# Antibody substitutions against elongation factor 1-beta

The target was elongation factor 1-beta from a Thermoproteota archaeon.

Target sequence: MGRVLLEVVLYPESADVLDSVRSSLQSKLAEVAEIVDVSERPIAFGLSAIAVRLIVDESLGTEPVERVLGEISGLSSFNIERVTRVL

Starting antibody Fv, numbered sequentially along each chain: VH: EVQLVESGGGLVQPGGSLRLSCAASGFTSNKDYSHWVRQSPGKGLEWVARIYIASGYSRYADSVKGRFTISADTSKNTAYLQMNSLRAEDTAIYYCSRAEGGGSLLLEYWGQGTLVTVSS VL: DIQMTQSPILLSASVGDRVTITCRASQDVSSYLAWYQQRTNGSPRLLIYSATSLASGVPSRFSGSRSGTDFTLTISSLQPEDEADYYCQQDSNVPYTFGAGTKVEIK

Computed backbone of the complex, before any changes:
């Protein structure tokens, strides 16, 4: 019965949609998680990914976050890189 | 028109291994999840594992964690379930399931199933 | 794990009857509840998702409802092709657990 930190990376479909993806991400994720930080991570070919760290209730799992991420327009994919229990 | 076809089931001894395949056709996105669900007379329907096809992020039922590995090959439109250290209680019909579009976790489309029998 | 308690186990009814199957979750699953049909020798088929939403291609005589942790599948007028096993499943959190099933027989 605790909290977990999720380290998630979002890959926008193109540079054109980066700002809209970031905005949608922040508004939708705030409904299901505590947003610790949001940053940009340069990737190859002039495209940036969006890195977010989120705190969620361990008992709810990752499903609420994954459902929200599935609703974001302009997102090519995401990856949950790390799940860590927070003390 | 979407279709899922499982293959790779068979008879195997306890401790053995099998790899199941789920060939997908007609799906237009990798932003969805592929699932394995099994069905046995003793336990009924039991969800086994899922994978987010685009990134490979996976979740497993506790009963198979450490023994089974779900994976996907987007170039072949195929998901896999590698089953190691098989036990008698793993005997079941194994179905793959997947949704079309929208990042859905739904078990929308199902294959015909493939039978796995674990017996000495 | 979230337990899904399904009733009745067996239901025998006539063509045209209104049929109701219930499912109770052992804890809150919000509306993350699906219903499946499985005919003899067939694979499961999604009927209802999100507790009340009808899946594509499913006849409108099927409907779902929710009251708290109690969920209901209704067949408004039973047809011969509805003879099957029916399962509820929660998809709120892993593991996604299923009810034990309800066999619907035509008299």
């Amino acid at each position: 019965m605790g909290r977990v930190l999720l380290e998630v990376v979002l890959y926008p479909e193109s540079a054109d949609v980066l700002d809209s993806v970031r905005s949608s991400l922040q508004s939708k994720l705030a409904e299901v998680a505590e947003i610790v930080d949001v940053s940009e991570r340069p990737i190859a070919f002039g495209l940036s990914a969006i890195a977010v760290r989120l705190i969620v209730d361990e008992s709810l799992g990752t499903e609420p976050v994954e459902r929200v991420l599935g609703e974001i327009s302009g997102l090519s994919s995401f990856n949950i890189e790390r799940v860590t229990r927070v003390l | 028109e979407v279709q899922l076809v499982e293959s790779g089931g068979g008879l195997v001894q306890p401790g053995g291994s099998l790899r199941l395949s789920c060939a997908a056709s007609g799906f237009t996105s990798n932003k969805d999840y592929s699932h394995w669900v099994r069905q046995s007379p003793g336990k009924g329907l039991e969800w086994v594992a899922r994978i987010y096809i685009a990134s490979g992020y996976s979740r497993y039922a506790d009963s198979v964690k450490g023994r089974f590995t779900i994976s996907a090959d987007t170039s072949k439109n195929t998901a896999y379930l590698q089953m190691n250290s098989l036990r008698a209680e793993d005997t079941a019909i194994y179905y793959c399931s997947r949704a079309e579009g929208g990042g859905s976790l739904l078990l929308e489309y199902w294959g015909q199933g493939t039978l796995v029998t674990v017996s000495s | 794990d979230i337990q899904m308690t399904q009733s009745p186990i067996l239901l025998s009814a006539s063509v045209g009857d209104r049929v109701t199957i219930t499912c109770r979750a052992s804890q809150d699953v919000s509306s993350y509840l699906a219903w499946y049909q499985q005919r003899t020798n067939g694979s499961p088929r999604l009927l209802i998702y999100s507790a009340t939403s009808l899946a594509s291609g499913v006849p409108s005589r099927f409907s779902g409802s929710r009251s708290g942790t109690d969920f209901t599948l209704t067949i408004s007028s039973l047809q011969p092709e509805d003879e099957a096993d029916y399962y509820c499943q929660q998809d709120s959190n892993v593991p996604y657990t299923f009810g034990a099933g309800t066999k619907v027989e035509i008299k």

All structures and binding outcomes here were predicted by computer, not measured.

## Design 1: heavy Y57→R + light D91→Q

Heavy Y57→R + light D91→Q was a major setback for predicted binding. In the parent, the starting antibody, heavy Y57 lay against target E66 and I80, while light D91 held target R67 through a salt bridge and a backbone hydrogen bond. The variant gave up both an aromatic ring and a negative charge, and either loss could have been responsible.

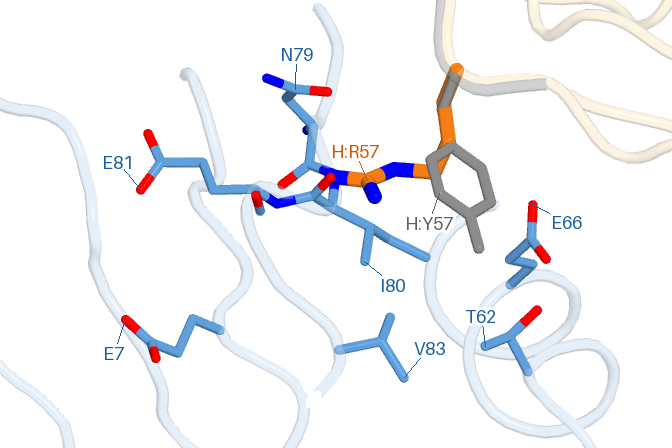
Heavy Y57→R overlaid on the parent's pose near target T62, E66 and I80, with the old side chain gray, the new one orange and target residues blue. Throughout, dashed lines are the polar contacts of just the one model drawn; the text goes by what most predictions agree on, which may be fewer bonds.

## Design 2: heavy Y57→L

As a result of heavy Y57→L, predicted affinity fell sharply. Leucine is hydrophobic, but shorter than tyrosine and branched. The model could not place this variant reliably, which suggested that covering target E66 and I80 took a broad, flat side chain.

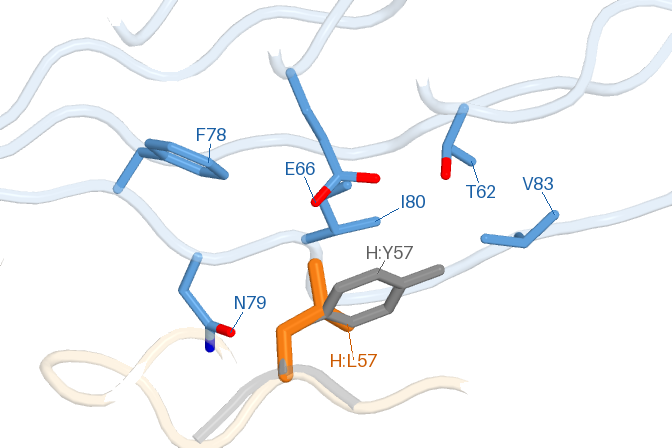
Heavy Y57→L overlaid on the parent's pose near target E66 and I80.

## Design 3: heavy S55→Y + heavy G102→S

Heavy S55→Y + heavy G102→S, placed in the parent, shifted modelled binding very unfavorably. Heavy S55 had hydrogen-bonded to the backbone of target F78 and touched N79, in a strand, while heavy G102 only grazed target G70. Both replacements added bulk, so crowding was plausible at either site.

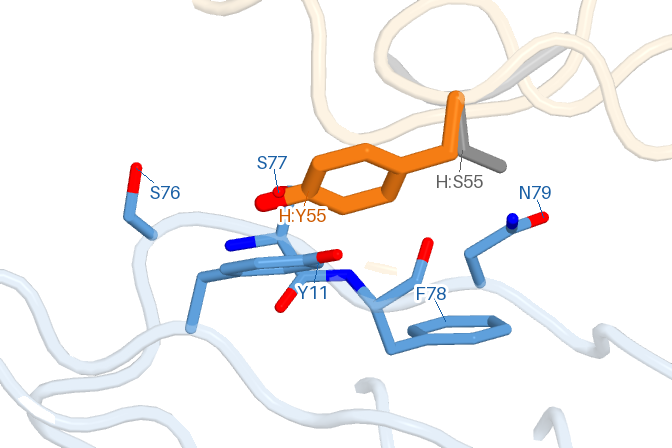
Heavy S55→Y overlaid on the parent's pose beside target F78 and N79.

## Design 4: heavy R59→I + light S92→Y

Following heavy R59→I + light S92→Y, the antibody was expected to bind far less tightly. Heavy R59 had formed a salt bridge with target E63 and a hydrogen bond with T62, neither possible for an isoleucine side chain. Light S92 had only skimmed target E63 and R67, and a ring there may have added to the cost.

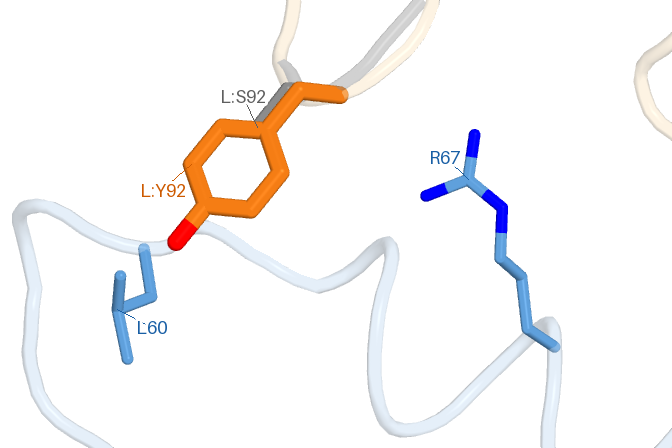
Light S92→Y overlaid on the parent's pose near target L60 and R67.

## Design 5: heavy Y33→D + light D91→E

The predicted verdict on heavy Y33→D + light D91→E was a severely impaired binder. Heavy Y33 had rested against target E66 and hydrogen-bonded to it, so aspartate probably set like charges side by side. Glutamate at light 91 kept the charge suited to target R67 but lengthened the side chain, with an effect that could not be separated.

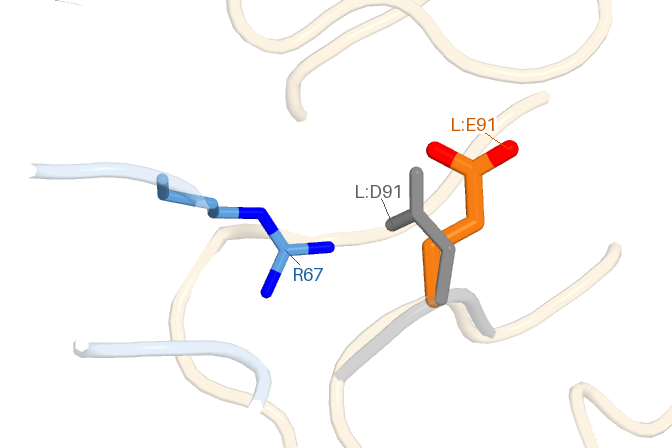
Light D91→E overlaid on the parent's pose beside target R67.

## Design 6: heavy Y52→K

The modelled interaction of the heavy Y52→K variant was much weaker than the parent's. Heavy Y52, in CDR-H2, had leaned on target F78. Although the target had acidic residues nearby, this spot seemed to suit an aromatic ring better than a flexible, charged chain.

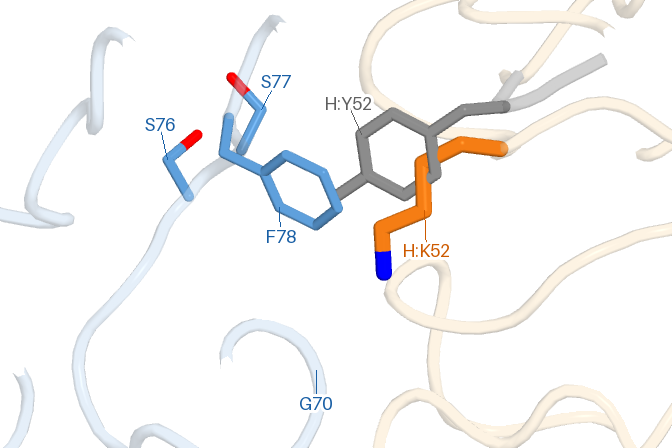
Heavy Y52→K near target S76, S77 and F78.

## Design 7: heavy G102→F

Heavy G102→F amounted to a large predicted setback. The glycine, in CDR-H3, had made only slight contact with target G70, but a weak contact need not mean spare room. Phenylalanine may have crowded the target helix or disturbed a loop shape that depended on glycine.

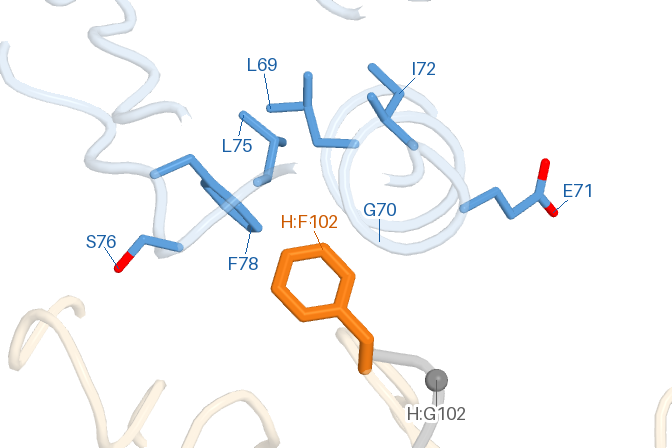
Heavy G102→F near target G70, E71, L75 and F78.

## Design 8: heavy L105→E

With heavy L105→E, computed affinity dropped steeply. The leucine, also in CDR-H3, had sat against target R67, which might seem to invite an acid. However, target E63 and E66 lay close by, so glutamate probably traded nonpolar contact for repulsion.

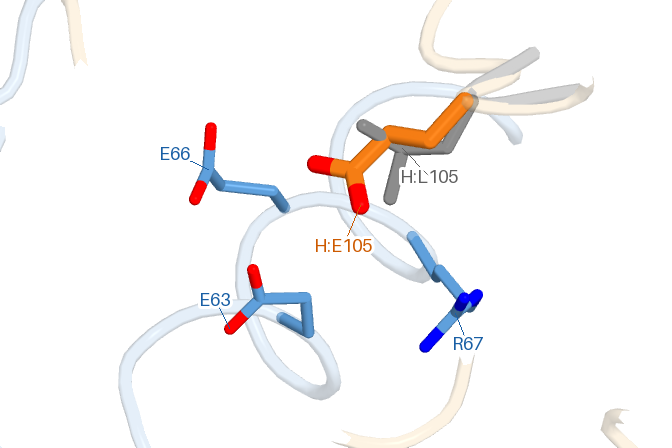
Heavy L105→E overlaid on the parent's pose near target E63, E66 and R67.

## Design 9: light Y96→I

Putting light Y96→I into the parent moved predicted binding strongly in the unfavorable direction. Light Y96, in CDR-L3, had pressed against target E63 and hydrogen-bonded to it. Isoleucine removed both ring and hydroxyl, so this design alone could not show which mattered.

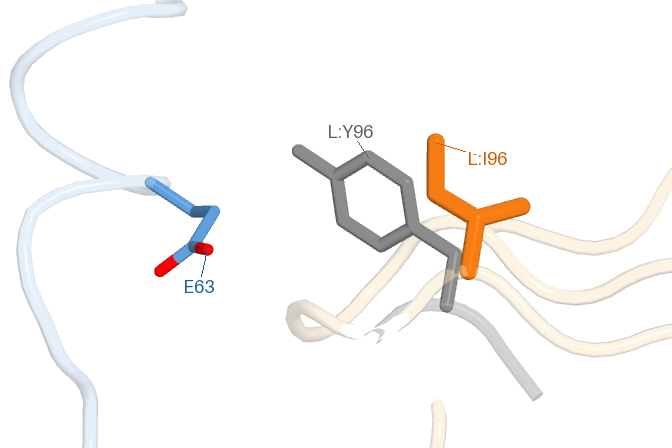
Light Y96→I beside target E63.

## Design 10: heavy Y57→H + light D91→N

After heavy Y57→H + light D91→N, the antibody was predicted to bind much more loosely. Histidine offered target E66 and I80 a smaller, more polar ring, while asparagine lacked the charge that had paired with target R67. Neither could be blamed alone, and the starting antibody remained the parent.

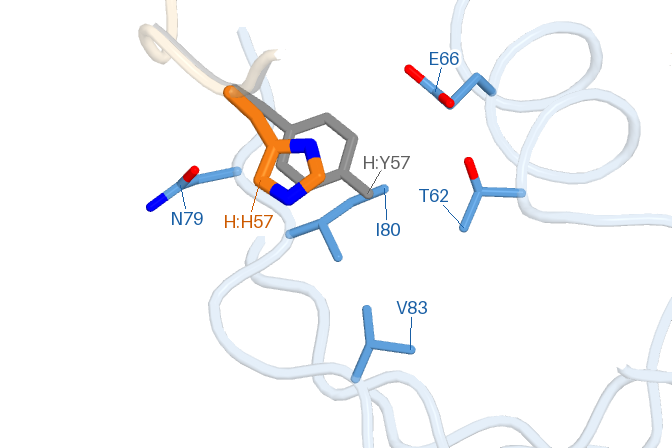
Heavy Y57→H overlaid on the parent's pose near target E66 and I80.

## Design 11: heavy A99→G + light Y96→F

The heavy A99→G + light Y96→F variant was judged an improved binder in the prediction and became the parent. Light F96 lost the hydrogen bond to target E63 but stayed against that residue, and heavy R50 gained close contact with it too. Alongside the isoleucine result, this suggested that the ring mattered more than the hydroxyl.

Heavy 99 had no lasting target contact before or after, though glycine might have let CDR-H3 settle differently. The gain could be credited only to the pair.

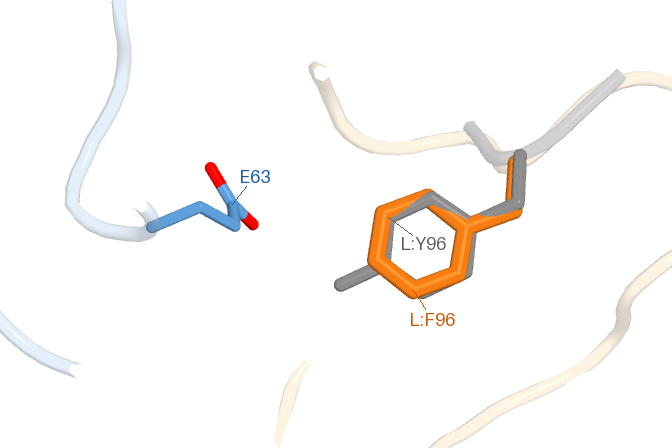
Light Y96→F beside target E63.

## Design 12: heavy Y33→R + heavy R50→H

The heavy Y33→R + heavy R50→H variant lost much of the parent's predicted binding strength. Heavy R50 had formed salt bridges with target E63 and E66, which the shorter, mostly neutral histidine was unlikely to keep. Arginine at heavy 33 brought a positive charge near target E66, but removed the tyrosine that had fitted against it. Charge placement and shape may both have suffered.

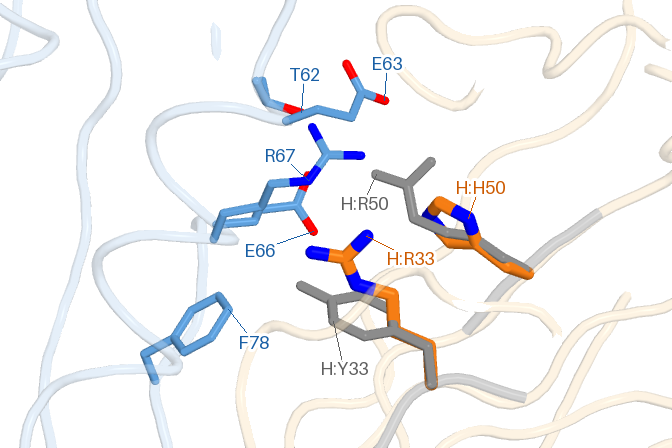
Heavy Y33→R + heavy R50→H overlaid on the parent's pose near target E63 and E66.

## Design 13: light V94→L

Light V94→L proved a serious setback in the model. The valine, in CDR-L3, had only brushed target E63, so its contacts did not explain the size of the loss. The longer leucine may not have fitted.

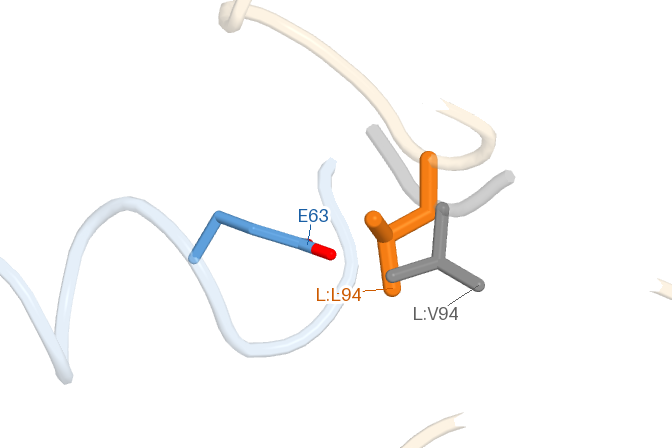
Light V94→L beside target E63.

## Design 14: heavy Y57→F

Heavy Y57→F raised predicted affinity, and this design became the parent. Phenylalanine lay against target E66 and I80 just as tyrosine had, so the contacts alone did not account for the gain. The hydroxyl had made no hydrogen bond to the target, and removing it may have eased burial of the ring. A preference for a large, nonpolar ring also fitted the earlier designs with leucine, arginine and histidine here.

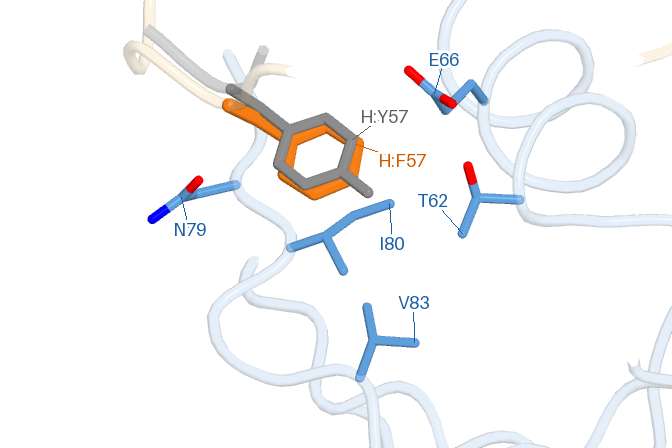
Heavy Y57→F near target T62, E66 and I80.

## Design 15: heavy K31→H + heavy Y33→H

Added to the parent, heavy K31→H + heavy Y33→H shifted computed binding far for the worse. In CDR-H1, heavy K31 had hydrogen-bonded to the backbone of target L75, and heavy Y33 to target E66. Histidine can form hydrogen bonds but is shorter than either residue, so it may have fallen short at one or both sites.

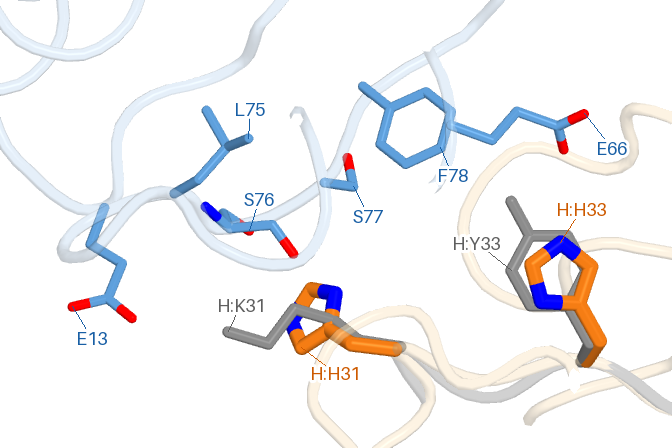
Heavy K31→H + heavy Y33→H overlaid on the parent's pose near target E66, L75 and S76.

## Design 16: heavy L105→F

Following heavy L105→F, the antibody was expected to bind more tightly, and it became the parent. Leucine had by now touched target E63 and R67, and phenylalanine reached E66 as well. The ring probably covered more of this helix without the charge that glutamate had brought.

Nearby, light S92 gained a backbone hydrogen bond to target R67, while light D91 lost its salt bridge to R67 and heavy R50 lost its close packing with target E63. That light-chain salt bridge therefore appeared dispensable in this setting.

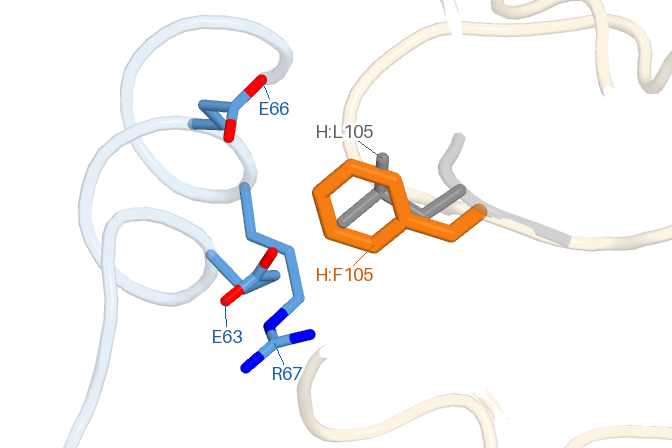
Heavy L105→F against target E63, E66 and R67.

## Design 17: heavy R50→I + heavy R59→N

Heavy R50→I + heavy R59→N yielded a greatly impaired binder in the prediction, and the parent was kept. Heavy R50 had paired with target E63 and E66, and heavy R59 with target E63 and T62. Two shorter, neutral replacements probably left the target's acids without countercharges, though their separate costs were unknown.

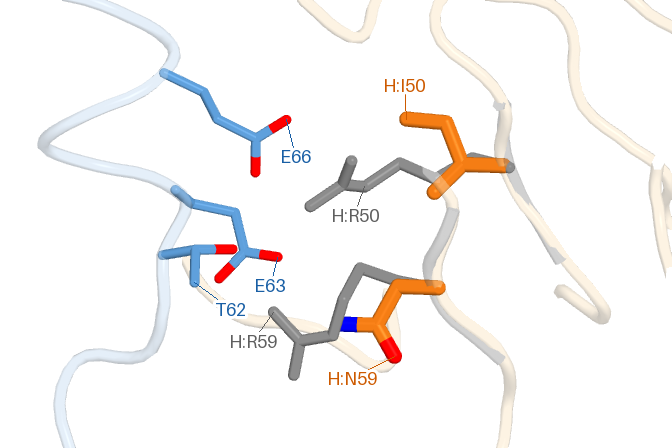
Heavy R50→I + heavy R59→N overlaid on the parent's pose near target T62, E63 and E66.

## What the predictions favored

Design 16 was the best overall, carrying heavy Y57→F + heavy A99→G + heavy L105→F + light Y96→F. Its interface was modelled with confidence, and its predicted binding was far better than the starting antibody's.

Final sequence: VH: EVQLVESGGGLVQPGGSLRLSCAASGFTSNKDYSHWVRQSPGKGLEWVARIYIASGFSRYADSVKGRFTISADTSKNTAYLQMNSLRAEDTAIYYCSRGEGGGSFLLEYWGQGTLVTVSS VL: DIQMTQSPILLSASVGDRVTITCRASQDVSSYLAWYQQRTNGSPRLLIYSATSLASGVPSRFSGSRSGTDFTLTISSLQPEDEADYYCQQDSNVPFTFGAGTKVEIK

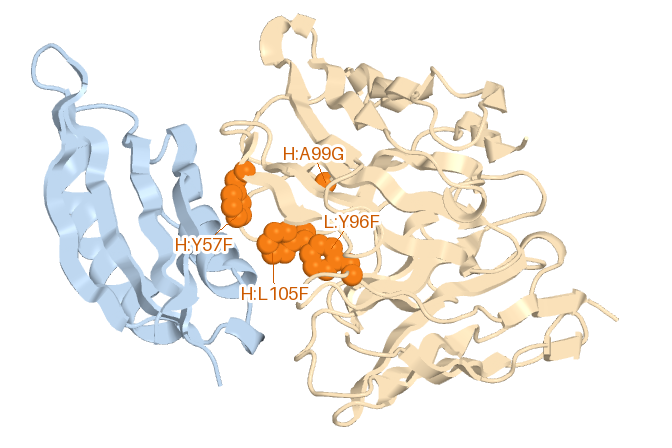
The final complex, with the target pale blue, the antibody pale orange and side chains that differ from the start as orange spheres.

The interface centered on the target's helical T62, E63, E66 and R67. The predictions favored long, positive side chains at heavy 50 and 59 to meet the acids, surrounded by aromatic rings. Phenylalanine suited heavy 57, heavy 105 and, together with heavy G99, light 96. Tyrosine stayed at heavy 33, where its hydroxyl could bond to target E66, and at light 32, against target R67.

Along target L75 to I80, the favored design kept heavy Y52 against F78, with heavy K31 and the small heavy S55 bonding to the target backbone. These last two, like heavy Y33, R50 and R59, were only changed in pairs, so their individual importance remained an inference.

The predictions argued against replacing interface rings with aliphatic or charged side chains, placing acids near target E63 and E66, and adding bulk at heavy G102 or light V94. They favored keeping the charge pairs to the target's acids and extending nonpolar ring contact around them.